# A minibinder for an actinomycete isocitrate lyase/phosphoenolpyruvate mutase family protein

An arginine on one of the target's helices gave this site its character, placing a positive charge near a patch of leucine, proline, alanine and tyrosine. The target was an isocitrate lyase/phosphoenolpyruvate mutase family protein from Actinomycetes, and the binder was a 90-residue minibinder.

Target sequence: MSFADPPAAEAAVSFAELHRRGEPLVLPNAWDHASAALFAQHFPAIGTTSLGVAAAHGVPDGGGLTPTLDLVRRIAHLPCMISVDIETGPVALIPYLAQLGVVGVNIEDELGPIGPVADKITAIKTMAPGIFVNARTDTHWLGADQQSTIPRLRAYLDAGADGIFVPGLTSRSAISELIDTFDAPLNVLYTPQGPTLPELAALGVARVSMGSALFRAALQAALDQILSISGRPGAQMLNYARIQSLALGQFMAE

Starting binder: MTVTQLFLYVLALAFDLYHVTSIDEDKDSFTISVIDLDDDDLGMSLTVYKDGSLIIADKDGKSLSYHSKNLKNKQEVLDAIEEAYDFLFR

Folding the sequences together gives this model.
Amino acid sequence: MSFADPPAAEAAVSFAELHRRGEPLVLPNAWDHASAALFAQHFPAIGTTSLGVAAAHGVPDGGGLTPTLDLVRRIAHLPCMISVDIETGPVALIPYLAQLGVVGVNIEDELGPIGPVADKITAIKTMAPGIFVNARTDTHWLGADQQSTIPRLRAYLDAGADGIFVPGLTSRSAISELIDTFDAPLNVLYTPQGPTLPELAALGVARVSMGSALFRAALQAALDQILSISGRPGAQMLNYARIQSLALGQFMAE
Amino acid sequence: MTVTQLFLYVLALAFDLYHVTSIDEDKDSFTISVIDLDDDDLGMSLTVYKDGSLIIADKDGKSLSYHSKNLKNKQEVLDAIEEAYDFLFR
């Protein structure tokens, strides 16, 4: 298995080359050194999860950039390719991430104006052309302004993005529309209620990532086990909102 | 050194020396906020401006200033950061 060792310079498959229609890159998202090290034993590349990292540090989602950078410093030695969620930027971080050996970044628009996001993408590709830029739009994640999905993604690709990412997109017809519209690799999040990995592959999706789902599953399993040991019934499912509320409740609870 | 080099050294040294609590980008600057590893009350900000200025300040605005034109290598950036820490907290 090639990703147990650093790839040889001549024979190495690049991070971009892992994005294949019909054979999507399955990208687990890590939140700490242990999850990153474990996933690196089984997968050629890993991503980070901003919610998982933020929750592990007791901060709200959106406050995860600093602890994410700290994590990346600690895991940079692992023999796998690392893609980092940099949220909205700052773009000034890109040379630092490149020095650590990071191969890709996710940058998101938070439904802000297209122009500034496109400018950031161009700046990233100018400073570090070897960094794979996965341009994320939040139209489906935030459930708003969905008519702007295609114009946003077109602008980001025109600005130099290497791939496109639409978290929250689960409709087969909507996924097919993006695949038919754009040649660039499409990344979606896996959800148990959405299309299966074989169905996503058949649609032409090139990357399937996990977001915070693995972090939530790990916490769920631990909680269920200790409740069972104590003779108590299993807990409610730990969804995204429930994890976020732990950080908010922690600050509010004094 | 260049502004980009200055920023990269400041960022790396902040992570090596302190607990980084936030990283913020403004139109003309990039600010790294840190606290001492052993004392959360000892906090300072390291702001790198696009004009090459480095300003290191505590919460009350007491600060020292440096410039990329006057810092030649990573060691001099380290010396500047340690000088500012001593100035602010000793």

All structures and changes in binding were computed predictions, and none was measured.

The binder's first helix made most of the starting contacts. Its Phe7 lay against target Ala92 and Leu93, Leu8 against Pro95 and Tyr96, and Leu11 against Tyr96. Binder Phe15 covered target Leu69, Asp70 and Arg73, while Asp16 formed a salt bridge with that arginine. From the binder's strands, Val20 met target Thr66, Phe30 met Pro90 and Ala92, and Glu25 touched Pro90 and hydrogen-bonded to the backbone of Val91. Every swap below was made in the binder.

## The helix facing target Arg73 and Tyr96

Trial 1 swapped Phe15 to Met and Glu25 to Met, and was predicted to weaken binding. The variant could not be placed reliably on the target, so its contacts were unknown. Losing either the ring beside target Arg73 or the hydrogen bond to Val91 may have contributed.

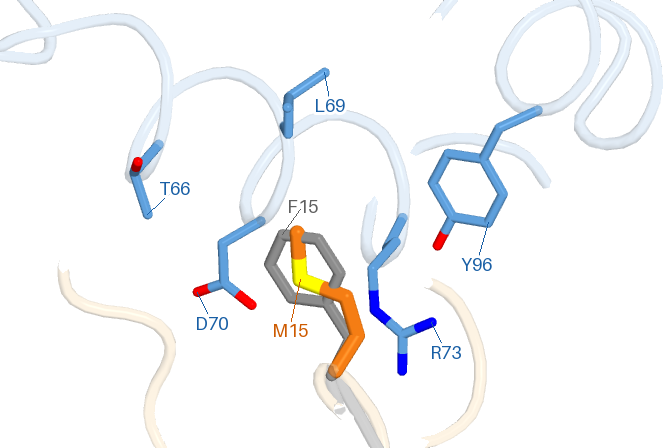
Phe15 to Met is overlaid on the earlier pose, with the old side chain gray, the new one orange, and target residues including Leu69, Asp70 and Arg73 blue. The close-ups each come from a single predicted structure, whose polar contacts are dashed; a bond that most other predictions lack is treated as absent in the text.

In trial 2, Phe15 to Trp with Val20 to Thr was predicted to be deleterious. No dependable pose emerged. The larger ring may have fitted poorly over target Leu69, or the more polar threonine may have been a poorer partner for target Thr66.

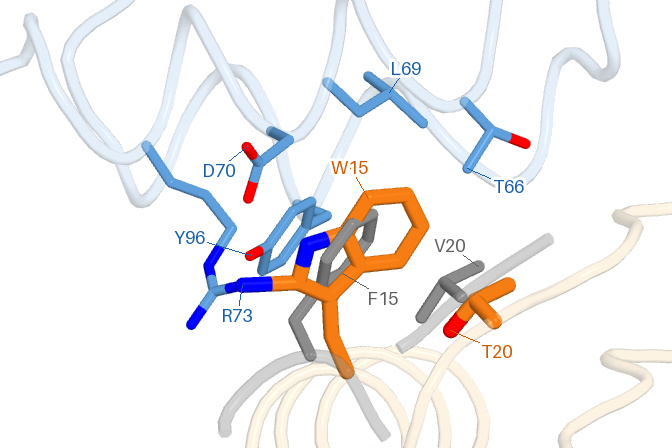
Phe15 to Trp and Val20 to Thr appear with target Thr66, Leu69, Asp70 and Arg73.

Trial 3 combined Leu8 to Met with Ala12 to Asp, and was predicted to strengthen binding greatly. Met8 kept leucine's contacts with target Pro95 and Tyr96 and also reached Gln99. Where Ala12 had only grazed target Arg73 and Tyr96, Asp12 made a salt bridge to the arginine and both hydrogen-bonded to and rested against the tyrosine. One carboxylate serving both partners offered a plausible explanation, although neither swap was tested alone. This variant became the running best.

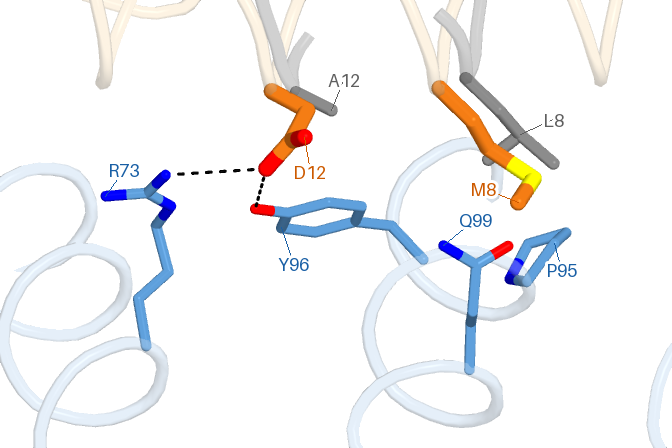
Leu8 to Met and Ala12 to Asp face target Arg73, Pro95, Tyr96 and Gln99.

With Met8 to Phe, Asp12 to Ile and Phe15 to Val, the trial 4 variant was predicted to bind much more weakly. Its position on the target was uncertain. Isoleucine could not reproduce aspartate's polar bonds, and valine had less reach than phenylalanine, but the swaps' effects could not be separated.

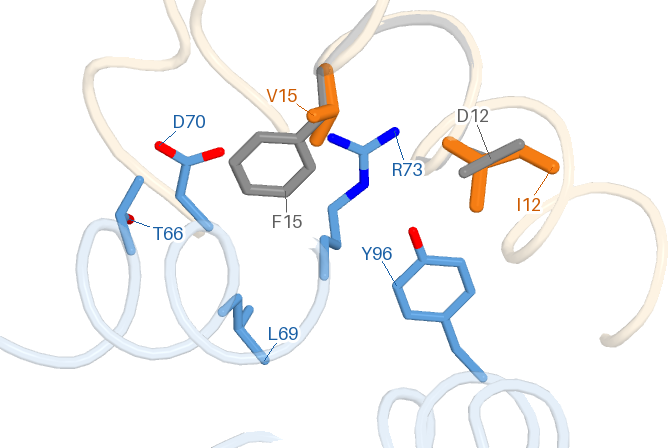
Phe15 to Val and Asp12 to Ile are superimposed on the earlier pose near target Leu69, Arg73 and Tyr96.

## The helix and its neighbouring strands

Trial 5 introduced Met8 to Glu, Val20 to Leu and Ser22 to Leu, a combination predicted to be strongly deleterious. Glu8 still touched target Pro95 and Tyr96 but no longer Gln99. Leu20 and Leu22 met target Thr66 much as their predecessors had, while binder Phe15 lost contact with it. Binder Glu25 regained its starting hydrogen bond to target Val91, absent in the running best. A charge against the proline and tyrosine rings may have been costly.

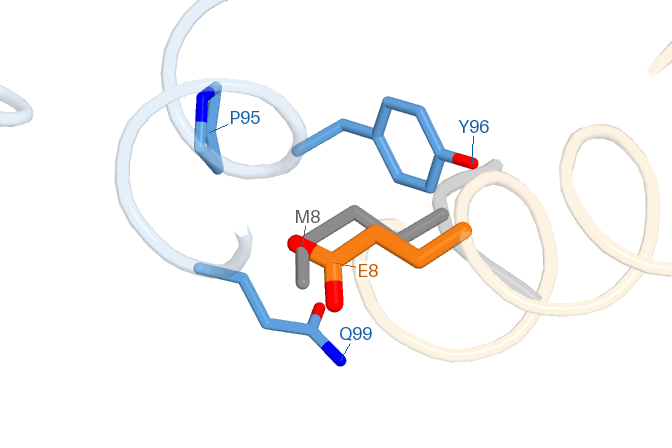
Met8 to Glu is shown beside target Pro95, Tyr96 and Gln99.

Phe15 to Asp and Phe30 to Val, in trial 6, were predicted to weaken binding sharply. No trustworthy complex was obtained. Both swaps removed aromatic surface, one from around target Leu69 and the other from Pro90 and Ala92. Asp15 might also have been repelled by target Asp70, despite the nearby arginine.

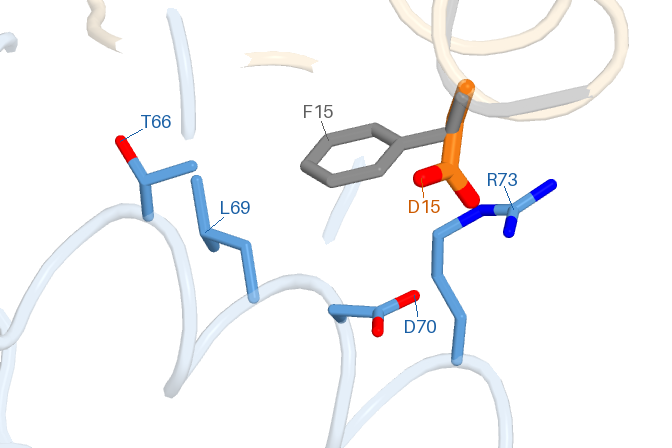
Phe15 to Asp is laid onto the earlier pose beside target Thr66, Leu69, Asp70 and Arg73.

Trial 7 paired Phe15 to Trp with Glu25 to Phe, and the variant was predicted to bind far more weakly. The old residues had rested on the target's Arg73 helix and Pro90, respectively, but the new ones could not be located with confidence. Tryptophan had also featured in trial 2, suggesting that aromatic character alone was insufficient at position 15.

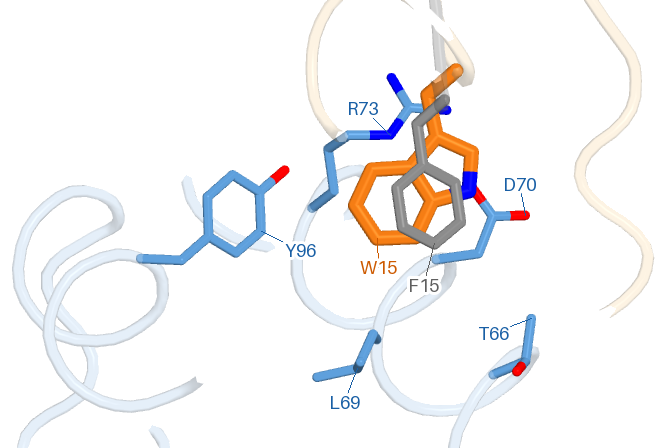
Phe15 to Trp is drawn with target Leu69, Asp70, Arg73 and Tyr96.

For trial 8, Met8 to Tyr and Ile23 to Thr were predicted to be deleterious. Tyr8 retained methionine's partners. Thr23 made a backbone hydrogen bond to target Thr66, which Ile23 had only brushed, and binder Glu25 bonded to target Val91. However, binder Thr4, Phe7 and Phe15 lost their respective contacts with target Pro95, Leu93 and Thr66. The added hydrogen bonds apparently did not repay the looser packing.

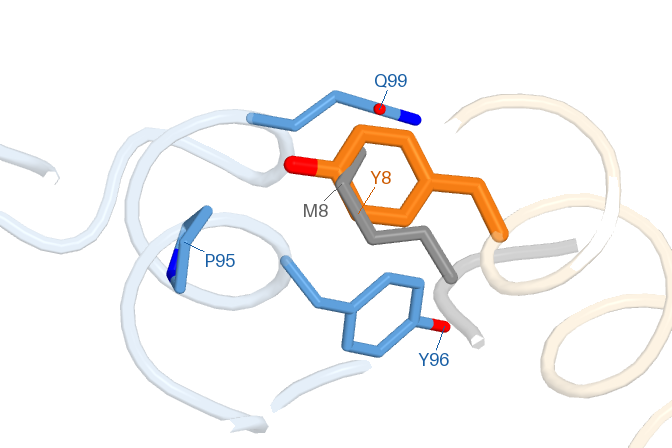
Met8 to Tyr appears against target Pro95, Tyr96 and Gln99.

Trial 9 swapped Met8 to Lys, Asp12 to His and Ile23 to Leu, and was predicted to weaken binding substantially. The pose was unresolved. Histidine removed the negative charge that had paired with target Arg73, while lysine brought a positive one to a position facing Pro95 and Tyr96. Either could have mattered.

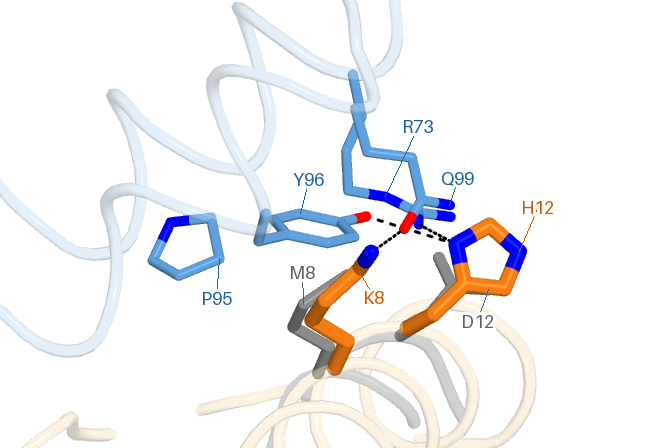
Met8 to Lys and Asp12 to His are shown with target Arg73, Pro95, Tyr96 and Gln99.

In trial 10, Asp12 to Ala with Glu25 to Val was predicted to be highly deleterious. No reliable pose was found, but alanine could not have kept the polar bonds to target Arg73 and Tyr96. This fitted an important role for Asp12, although the swap beside target Pro90 may have shared the cost.

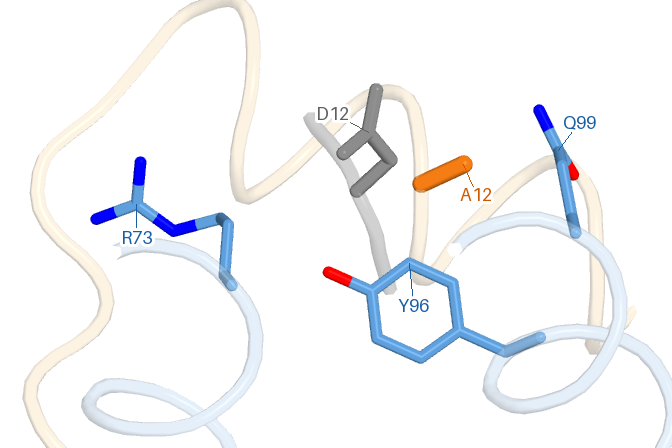
Asp12 to Ala is seen near target Arg73, Tyr96 and Gln99.

The trial 11 variant carried Leu11 to Ala, Val20 to Ala and Glu25 to Gln, and was predicted to bind much more weakly. Its contacts could not be assigned. The alanines shortened side chains that had leaned on target Tyr96 and Thr66, and glutamine removed a charge near Pro90. Keeping binder Asp12 and Phe15 was evidently not enough.

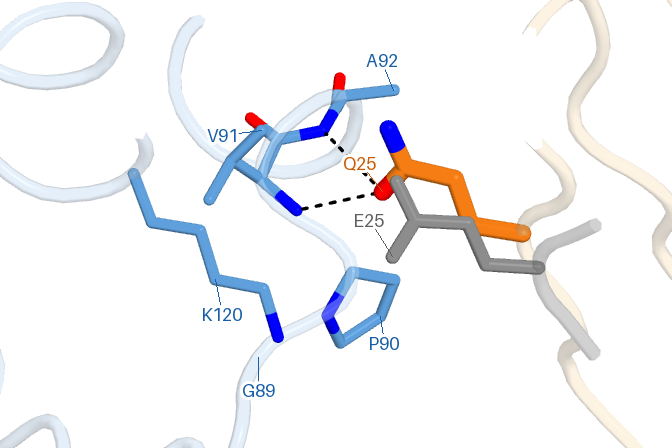
Glu25 to Gln is shown with target Pro90, Val91, Ala92 and Lys120.

## Around target Thr66, Leu69 and Pro90

Trial 12 brought together Thr21 to His, Phe30 to Ile and Lys50 to Asp, and was predicted to be beneficial. His21, like threonine, only skimmed target Thr66. Ile30 kept the contact with target Ala92 but gave up Pro90, and loop position 50 had no stable target contact before or after. Binder Ile23 settled against target Thr66, though the contacts did not clearly explain the gain. All three swaps entered the running best.

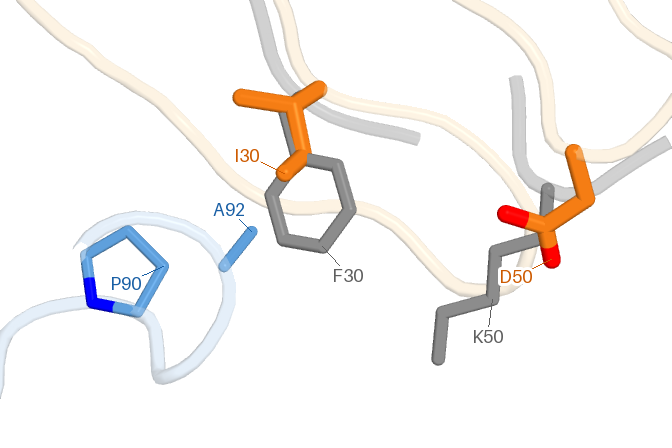
Phe30 to Ile and Lys50 to Asp are drawn with target Pro90 and Ala92.

Phe15 to Gln, Asp16 to Trp and His21 to Ser made up trial 13, which was predicted to weaken binding markedly. The binder had no well-defined placement. The swaps removed both a ring and a salt bridge from target Arg73, perhaps leaving that region poorly held.

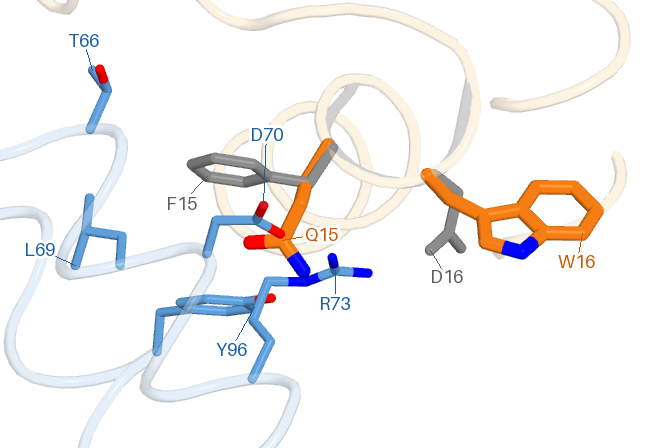
Phe15 to Gln and Asp16 to Trp are overlaid on the earlier pose by target Leu69, Asp70 and Arg73.

Trial 14, Phe15 to Glu with Val20 to Trp, was predicted to be severely deleterious. Without a credible pose, the causes remained speculative. Glutamate would have put an acid where the ring had covered target Leu69 and Asp70, and tryptophan may have crowded Thr66.

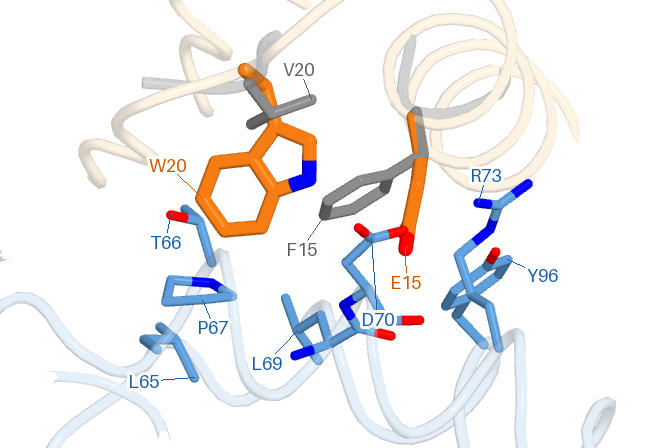
Phe15 to Glu and Val20 to Trp are laid onto the earlier pose near target Thr66, Leu69, Asp70 and Arg73.

In trial 15, Phe15 to Tyr and Asp16 to Val were predicted to be roughly neutral. Tyr15 preserved the packing on target Leu69, Asp70 and Arg73, and added contact with Thr66, including a hydrogen bond to its backbone. Val16 lost the salt bridge and scarcely reached target Arg73. A gain may have offset a loss, or both swaps may have mattered little. The running best was retained.

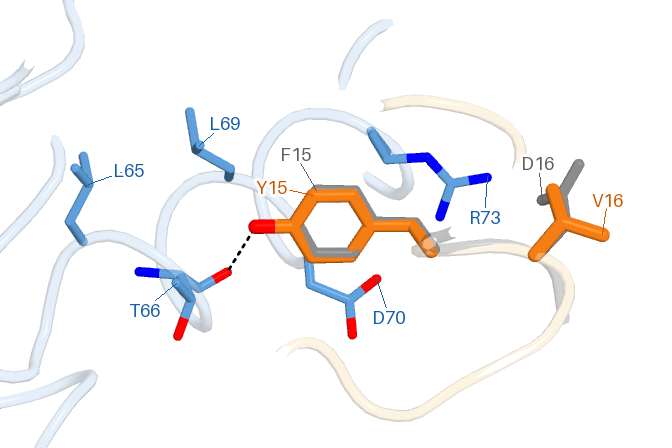
Phe15 to Tyr and Asp16 to Val face target Thr66, Leu69, Asp70 and Arg73.

With Met8 to Val and Phe15 to Asp, the trial 16 variant was predicted to bind far more weakly. Its pose was too uncertain to interpret. Valine probably lacked methionine's reach toward target Gln99, and aspartate, as in trial 6, traded a broad ring for a charge near target Asp70.

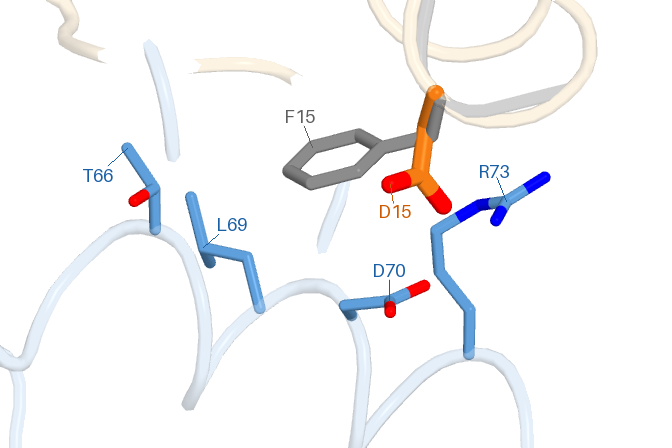
Phe15 to Asp is superimposed on the earlier pose with target Thr66, Leu69, Asp70 and Arg73.

Trial 17 swapped His21 to Thr and Ile30 to Asn, and the variant was predicted to bind much more tightly. Position 21 still only grazed target Thr66. Whereas Ile30 had rested on target Ala92, Asn30 hardly met it or Pro90. Elsewhere, binder Glu25 gained a salt bridge to target Lys120, and binder Ile23 took up a contact with target Leu93 as Phe7 lost it. The benefit may therefore have come indirectly, from the strands seating differently. Both swaps were kept.

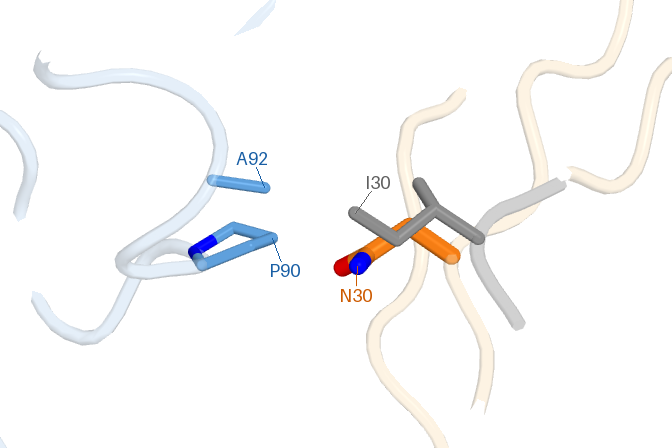
Ile30 to Asn is shown beside target Pro90 and Ala92.

## The whole interface

The trial 17 variant was the best overall and was predicted to bind far more tightly than the start, with a confidently modelled interface. It carried Leu8 to Met, Ala12 to Asp, Phe30 to Asn and Lys50 to Asp, while position 21 had returned to threonine.

Final binder: MTVTQLFMYVLDLAFDLYHVTSIDEDKDSNTISVIDLDDDDLGMSLTVYDDGSLIIADKDGKSLSYHSKNLKNKQEVLDAIEEAYDFLFR

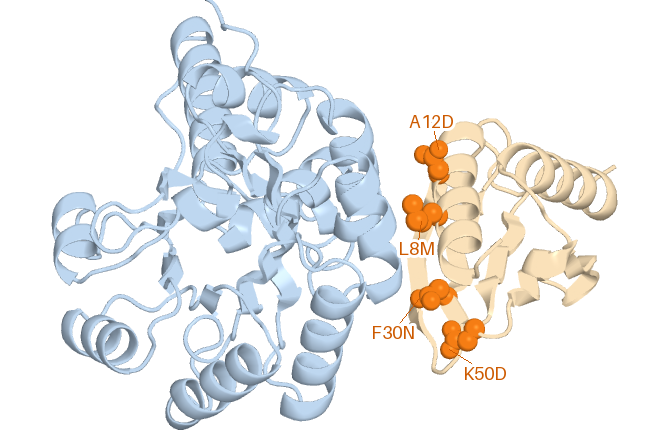
The final complex is shown with the target pale blue, the binder pale orange, and side chains that differ from the start as orange spheres.

The predictions favored a binder helix with aspartate at position 12, bridging target Arg73 and Tyr96, and flexible, nonpolar methionine at position 8, spanning Pro95, Tyr96 and Gln99. At position 15 they favored phenylalanine over target Leu69, Asp70 and Arg73, with Asp16 adding a salt bridge, although tyrosine and valine together served about equally. Binder Thr4, Phe7 and Leu11 completed the helix's packing.

On the strands, the favored design used aliphatic Val20 and Ile23 against target Thr66, acidic Glu25 toward Lys120, and a small polar residue at position 30. Disfavored variants included those that removed Asp12, put a charge at position 8, placed tryptophan or a nonaromatic residue at position 15, replaced Glu25, or trimmed Leu11 and Val20. Because swaps always came in groups, these predicted preferences were firmer for the combinations than for any single residue.